User: The target is hydroxymyristoyl-ACP dehydratase from Gammaproteobacteria.

Target sequence: MMLPVFLNPPAISKYSLQLSFTLSKDLFWFAGHFPEQAIFPGVAQIDWVMHYAQTYFNITAFGGIDVVKFQSPLCPEDDVVLTIDWLFEKNKLKFEYAKSNKIASTGQINL

Starting nanobody, numbered sequentially: QVQLQESGGGLVQPGGSLRLSCAASGTDFDENRFGWYRQAPGKERELVASIISPVNTIYAESVEGRFTISRDNVKNTLYLQMNSLKPEDTAMYYCRDGVSDSWGQGTQVTVSS

Co-folded model of the target and the binder:
């Protein structure tokens, strides 16, 4: 899985994770696209969420997507903050992708 | 049910200081991620500062070095210490529990000479 290079060390707590990175124009999802068409796809956004949930929370279950909202596109060279919250009692993950201090994507994943 | 109540806003001159408070109940305060957001007239609501754990904080570039987010887990209270205030800091300031996606009603900060 192709993964970002962090701008800062990950911020980690028992139930929350926050990661800062730049979406490199060299990520394979961007290759071969016209500039105005290059978007970080929703499935890749979910894949990164589950990867980091496994890495930092040891979560390996995936029971499907409860809800997802893509409010604005994530594009090459965007500086992005990914926040993952483990809703332990609900057996869910909540995630947010933000750029320019505004939410770009949100969702909840059933575990 | 989560309840968040902001206080400590007011009118202050440029260069002044204010300390905002957010009393929280009905939430897992010790464990949840909290933040301060602000919304100026005619602008979108923006992140000011976020705290994940006692040692992990994030600040908007415009406030870094001037504002300090902190939390008191005994009093279940989130704080924002605002120093060296500028007219562009004028906004309604909101407390947010990022895990439950709950918001307070806001407290107005006005920086004017």
């Amino acid at each position: 899985m192709m993964l970002p290079v962090f701008l800062n060390p990950p911020a980690i707590s028992k139930y929350s994770l926050q990661l800062s990175f730049t979406l490199s124009k060299d990520l394979f999802w961007f290759a071969g696209h016209f500039p105005e068409q290059a978007i970080f796809p929703g499935v890749a956004q979910i894949d990164w969420v589950m990867h980091y949930a496994q890495t930092y929370f040891n979560i390996t279950a995936f029971g499907g997507i409860d809800v997802v909202k893509f409010q604005s596109p994530l594009c090459p060279e965007d500086d992005v903050v990914l926040t993952i919250d483990w809703l332990f009692e609900k057996n869910k993950l909540k995630f947010e992708y933000a750029k320019s201090n505004k939410i770009a994507s949100t969702g909840q994943i059933n575990l | 049910q989560v309840q968040l109540q902001e206080s400590g806003g007011g009118l202050v001159q440029p260069g002044g200081s204010l300390r905002l408070s957010c009393a929280a109940s009905g939430t897992d305060f010790d464990e949840n991620r909290f933040g301060w957001y602000r919304q100026a007239p005619g602008k979108e609501r923006e992140l000011v500062a976020s705290i994940i754990s006692p040692v992990n904080t994030i600040y908007a570039e415009s406030v870094e070095g001037r504002f300090t987010i902190s939390r008191d887990n005994v009093k279940n209270t989130l704080y924002l210490q605002m120093n060296s205030l500028k007219p562009e800091d004028t906004a309604m300031y909101y407390c947010r529990d990022g895990v439950s996606d709950s918001w307070g009603q806001g407290t107005q900060v006005t920086v004017s000479s």

Model: All structures and binding outcomes here are computed, not measured.

User: What do R33Q in the nanobody's CDR1 and D101I in CDR3 do?

Model: Predicted binding is weaker. Two charged side chains become neutral, but neither the start nor the mutant docks reliably, so contacts cannot explain why. The start remains the working design.

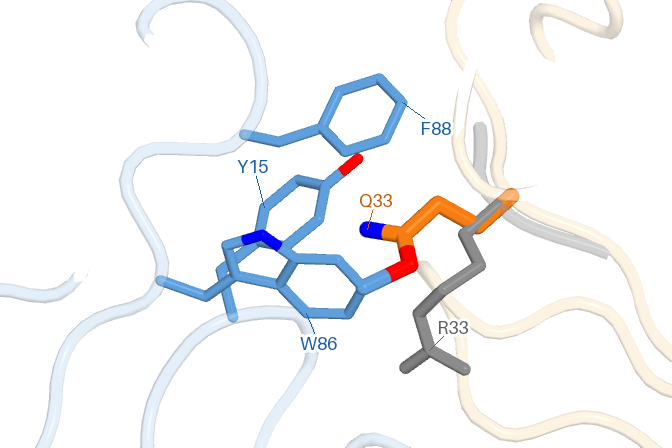
R33Q near target Tyr15, Trp86 and Phe88, with the old binder laid onto the new pose (old side chain gray, new orange, target blue). Each close-up shows one of several predicted models, with close polar atoms joined by dashes; the discussion ignores those that don't recur across predictions.

User: What about R96L in CDR3?

Model: This mutant is predicted to bind far better and becomes the working design. The nanobody now has a defined pose, although its Leu96 makes no consistent target contact. The benefit may be indirect, perhaps from removing an awkward charge or settling the loop.

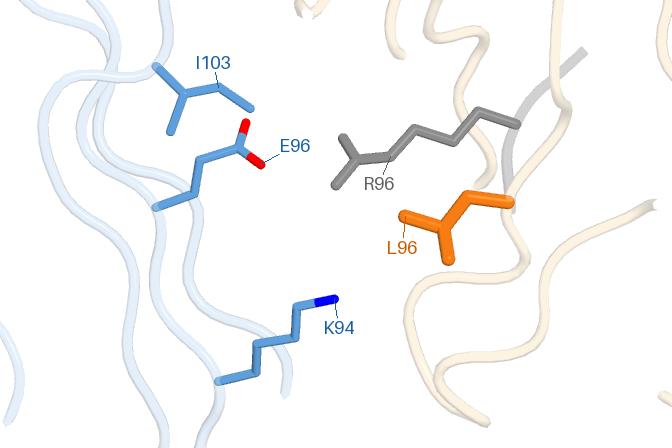
R96L with target Lys94, Glu96 and Ile103.

User: And R33H with I58T in CDR2?

Model: The pair is expected to hurt badly and is dropped. Binder Arg33 lies against target Ser16, Gln18 and Thr83 and forms a salt bridge with Asp85, while binder Ile58 rests on target Gln18 and Val81. The mutant has no reliable pose. Histidine is shorter and mostly uncharged, and threonine offers less nonpolar surface, so either could be responsible.

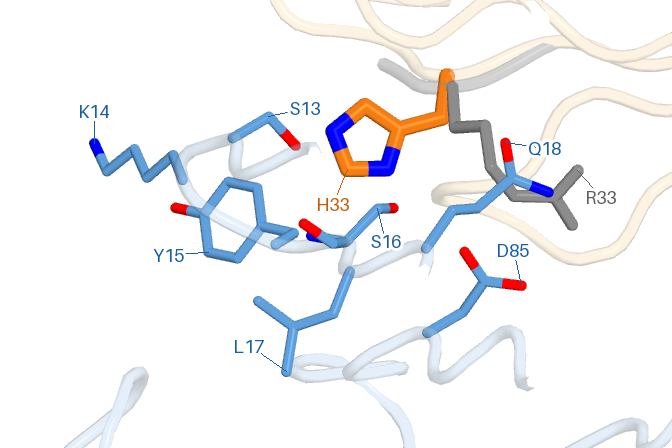
R33H laid onto the earlier pose, near target Ser16, Gln18 and Asp85.

User: How do I58L and D101I fare together?

Model: Predicted binding is much weaker, so neither is kept. Binder Asp101 touches target Leu87, pairs with the charge of Lys94 and hydrogen-bonds to Gln108. Isoleucine can make neither polar interaction, which may be why the pose becomes uncertain, though leucine's different branching at 58 could also matter.

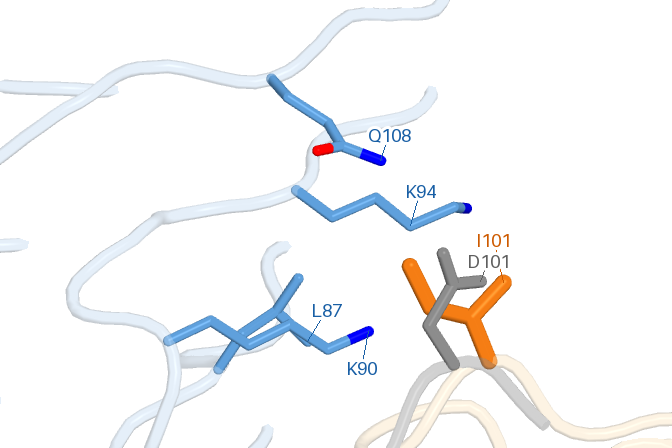
D101I with target Leu87, Lys90, Lys94 and Gln108.

User: What happens with N32H in CDR1, I52L in CDR2 and G98N in CDR3?

Model: Predicted binding is about the same, and the working design stays. Binder His32 and Glu31 gain packing on target Tyr15, and binder Asn98 hydrogen-bonds to target Lys94. However, Ile52 covers target Ala11, Ile12, Ser13, Ser16 and Leu17, whereas Leu52 keeps only Ala11, and binder Tyr37 loses target Glu96. Gains and losses may cancel.

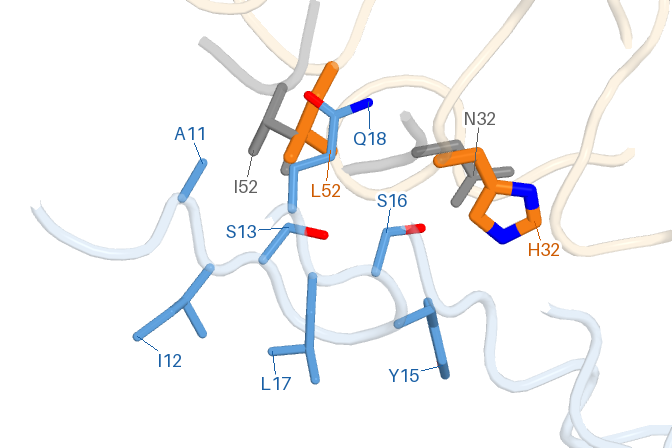
I52L and N32H with target Ala11, Ile12, Ser13, Tyr15, Ser16 and Leu17.

User: What about I58K with V99A and D101N in CDR3?

Model: By the model, this mutant is far less likely to bind, and it is set aside. Binder Lys58 gains hydrogen bonds to target Asn8 and Ser20 but leaves Val81. Binder Val99 touches target Tyr15 and Phe88, while the smaller alanine reaches only Tyr15. Binder Asn101 still hydrogen-bonds to target Lys94, but without a salt bridge. The new bonds apparently cannot repay the lost packing and charge pairing.

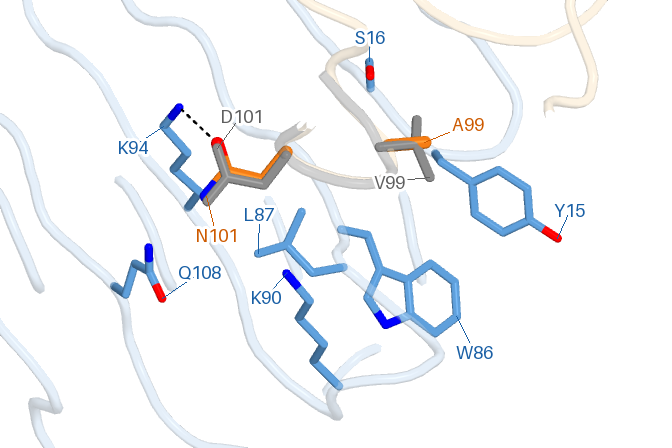
D101N and V99A with target Tyr15, Leu87, Lys94 and Gln108.

User: And I52Y alone?

Model: It is expected to hurt a great deal, so Ile52 stays. Tyrosine gives up isoleucine's whole patch, from target Ala11 to Leu17, and lies on Gln18 instead. Binder Arg33 loses Gln18, and binder Glu46 loses its hydrogen bond to target Asn101. The ring is probably too bulky for this site.

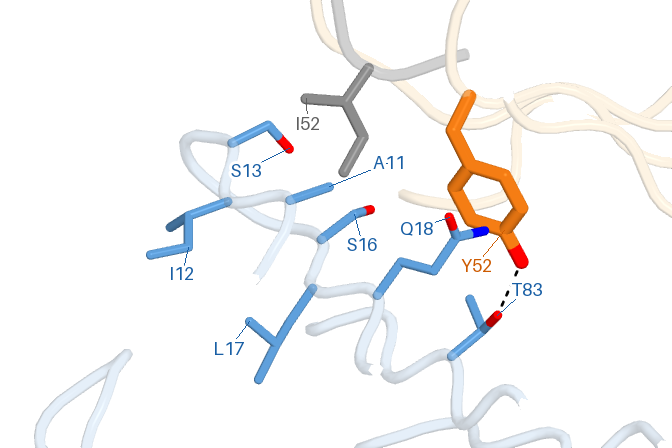
I52Y with target Ala11, Ile12, Ser13, Ser16, Leu17 and Gln18.

User: What do E31T, N56F and S100W do, one in each CDR?

Model: The mutant is predicted to bind worse and is not kept. Binder Thr31 settles against target Lys14, and Phe56 touches Ala11 just as asparagine does. Binder Trp100 reaches target Phe88 and Glu89, where serine only grazes Lys90. Yet hydrogen bonds from binder Glu46 to target Asn101 and binder Asp101 to target Gln108 disappear, so the added bulk may disturb contacts elsewhere.

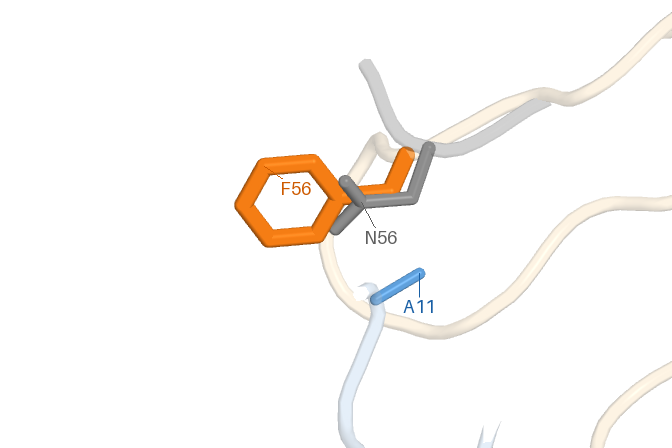
N56F with target Ala11.

User: How about I52L, I58F and G98F?

Model: Predicted binding is stronger, and all three enter the working design. The pose shifts, with binder Phe58 lying on target Ala98, Asn101 and Ile103 instead of Gln18 and Val81. Binder Phe98 rests against target Asp85, which glycine hardly reaches, and Leu52 touches Ala11 and Ser16. Binder Glu31 gains hydrogen bonds to target Ser13 and Lys14, while Arg33 loses Ser16 and Gln18. The rings plausibly supply broader packing, but no substitution can take sole credit.

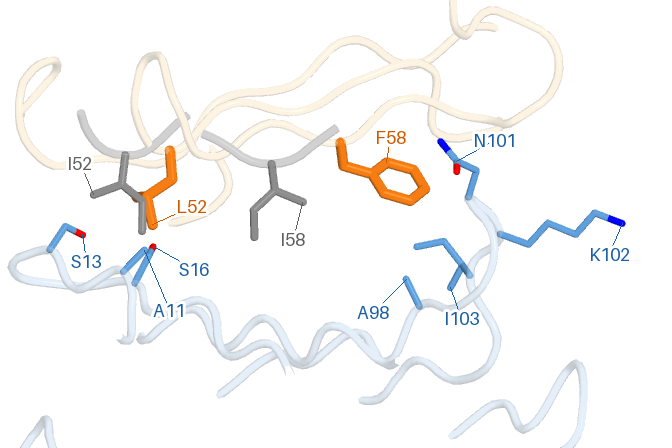
I52L and I58F with target Ala11, Ser16, Ala98, Asn101 and Ile103.

User: What does V99L do?

Model: It makes predicted binding much weaker, so valine stays. Both side chains touch target Tyr15 and Phe88, so the contacts do not explain the drop. Possibly the compact, branched valine fits the space or supports the loop better.

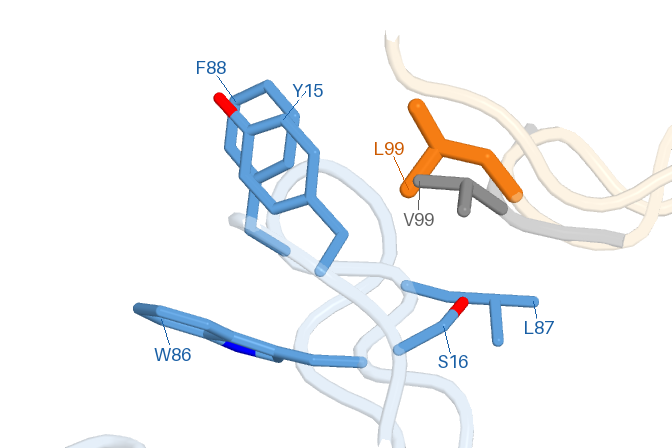
V99L with target Tyr15, Trp86, Leu87 and Phe88.

User: And Y59L in CDR2?

Model: Predicted binding is essentially unchanged, and Tyr59 is retained. This position hydrogen-bonds to target Asn101 through its backbone, which leucine does equally, probably explaining the tolerance. Binder Glu61 gains packing on that asparagine, while Phe58 loses target Ala98 and Ile103.

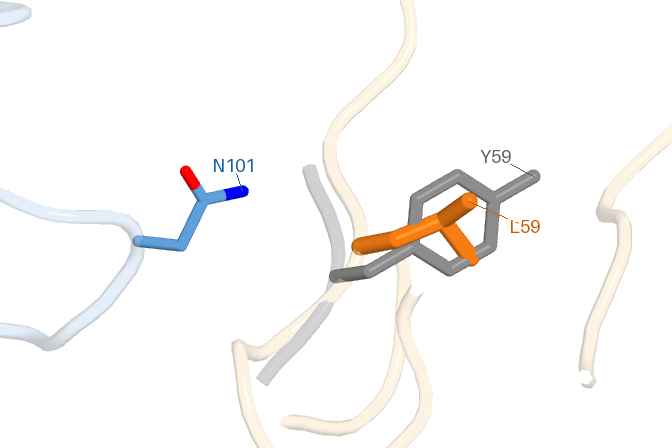
Y59L with target Asn101.

User: What about F58Q with F98A?

Model: This mutant is predicted to bind far worse, and both phenylalanines stay. Binder Gln58 trades the patch around target Ile103 for a hydrogen bond to Gln18, and binder Ala98 only brushes target Asp85 and Leu87. Binder Arg33 also loses its salt bridge to target Glu96. The rings may help hold the pose, though their contributions are not separated.

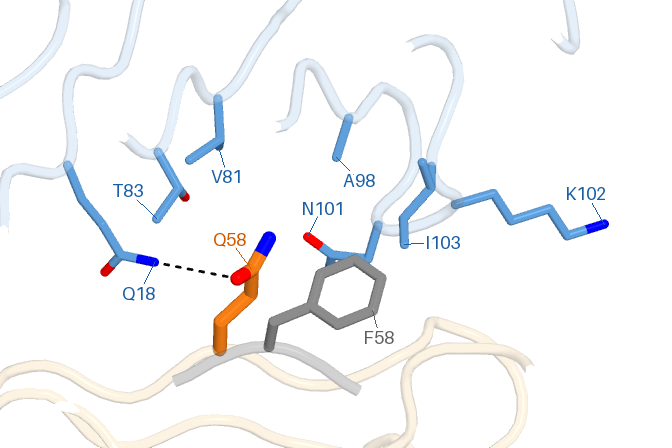
F58Q with target Gln18, Ala98, Asn101 and Ile103.

User: What happens with F98R and V99E?

Model: The model makes binding much less likely, and the pair is dropped. In a different pose, binder Arg98 leaves target Asp85 for a salt bridge with Glu96. Binder Glu99 abandons target Tyr15 and Phe88 and pairs with Lys94, but sits near the like charge of Glu96. That repulsion and the lost nonpolar packing may outweigh the new bridges.

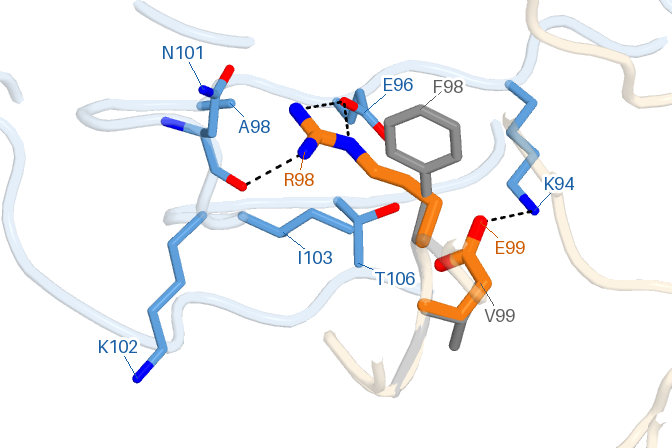
F98R and V99E near target Lys94, Glu96 and Ile103, with the old binder laid onto the new pose.

User: And N32Y with F98V?

Model: Predicted binding is far weaker, so the working design stands. Binder Asn32 only skims target Tyr15, and Phe98 lies on Asp85, but the mutant has no dependable pose to compare. Tyrosine might crowd the interface, or valine might poorly replace the flat ring.

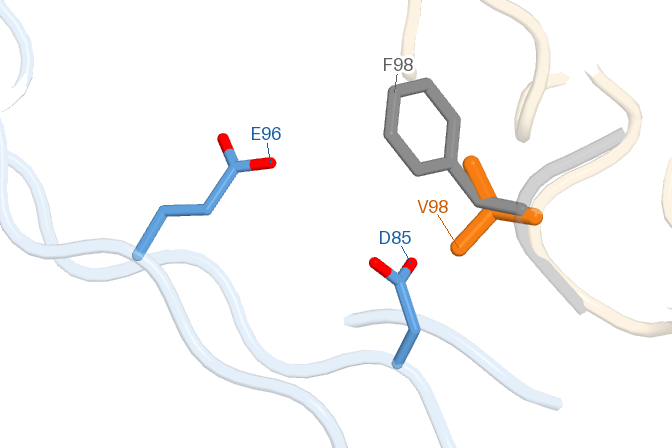
F98V laid onto the earlier pose, with target Asp85 and Glu96.

User: How do P54T and V55G in CDR2 fare?

Model: They are expected to help, and both join the working design. Neither original residue holds a steady contact; Thr54 just grazes target Ala11, Ile12 and Ser13, and Gly55 stays free. Elsewhere, binder Glu31, Arg33 and Leu52 gain target Tyr15, Ser16 and Leu17 respectively, though Glu31 loses its hydrogen bonds to Ser13 and Lys14. A more flexible loop may let its neighbors settle.

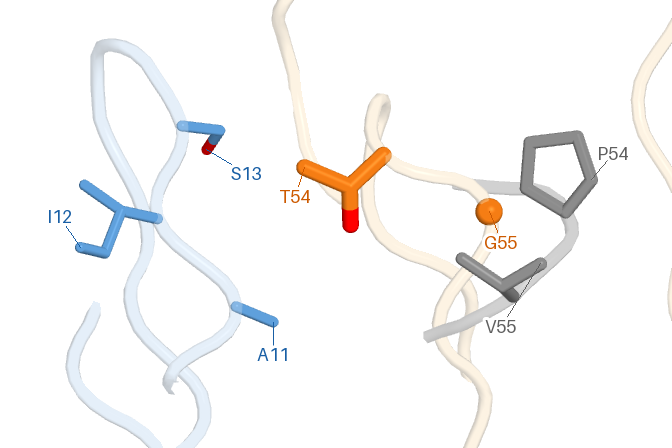
P54T and V55G near target Ala11, Ile12 and Ser13, with the old binder laid onto the new pose.

User: What about R33Q, V99Y and S100R?

Model: The mutant is predicted to bind much worse and is discarded. No reliable pose remains. Glutamine cannot replace binder Arg33's salt bridges to target Asp85 and Glu96, tyrosine may overfill Val99's site, and Arg100 would put a positive charge near target Lys90. Any of these could contribute.

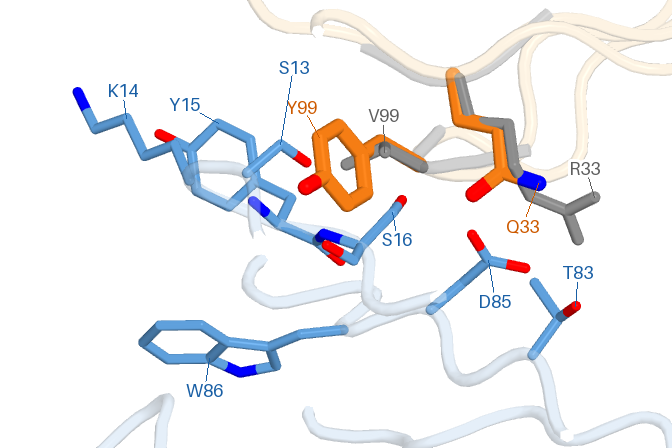
R33Q and V99Y laid onto the earlier pose, with target Tyr15, Ser16, Thr83 and Asp85.

User: Which design is best overall, and what does this target want?

Model: The best carries I52L, P54T, V55G, I58F, R96L and G98F. It has a confidently modelled interface and is predicted to bind far better than the start.

Final sequence: QVQLQESGGGLVQPGGSLRLSCAASGTDFDENRFGWYRQAPGKERELVASILSTGNTFYAESVEGRFTISRDNVKNTLYLQMNSLKPEDTAMYYCLDFVSDSWGQGTQVTVSS

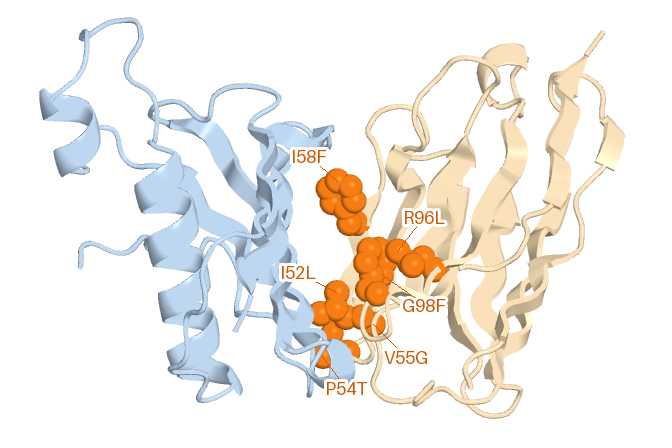
The final complex, with the target pale blue, the binder pale orange and side chains that differ from the start as orange spheres.

The predictions favor complementary charges: binder Arg33 against target Asp85 and Glu96, and binder Asp101 against target Lys90 and Lys94. Every mutant replacing either fares worse, though always alongside other substitutions.

They also favor closely fitted nonpolar side chains on the binder: valine at 99 against target Tyr15 and Phe88, an aliphatic residue at 52 against Ala11, Ser16 and Leu17, and phenylalanines at 58 and 98 against Ile103 and Asp85 respectively. Target Asn101 is held largely by the backbone of binder residues 59 and 61, and position 59 tolerates leucine. With little direct contact, leucine at 96 and the Thr54 and Gly55 pair are also preferred.

The predictions argue against arginine at binder position 96, tyrosine at 52, even a modest enlargement at 99, and trading nonpolar packing for new polar contacts.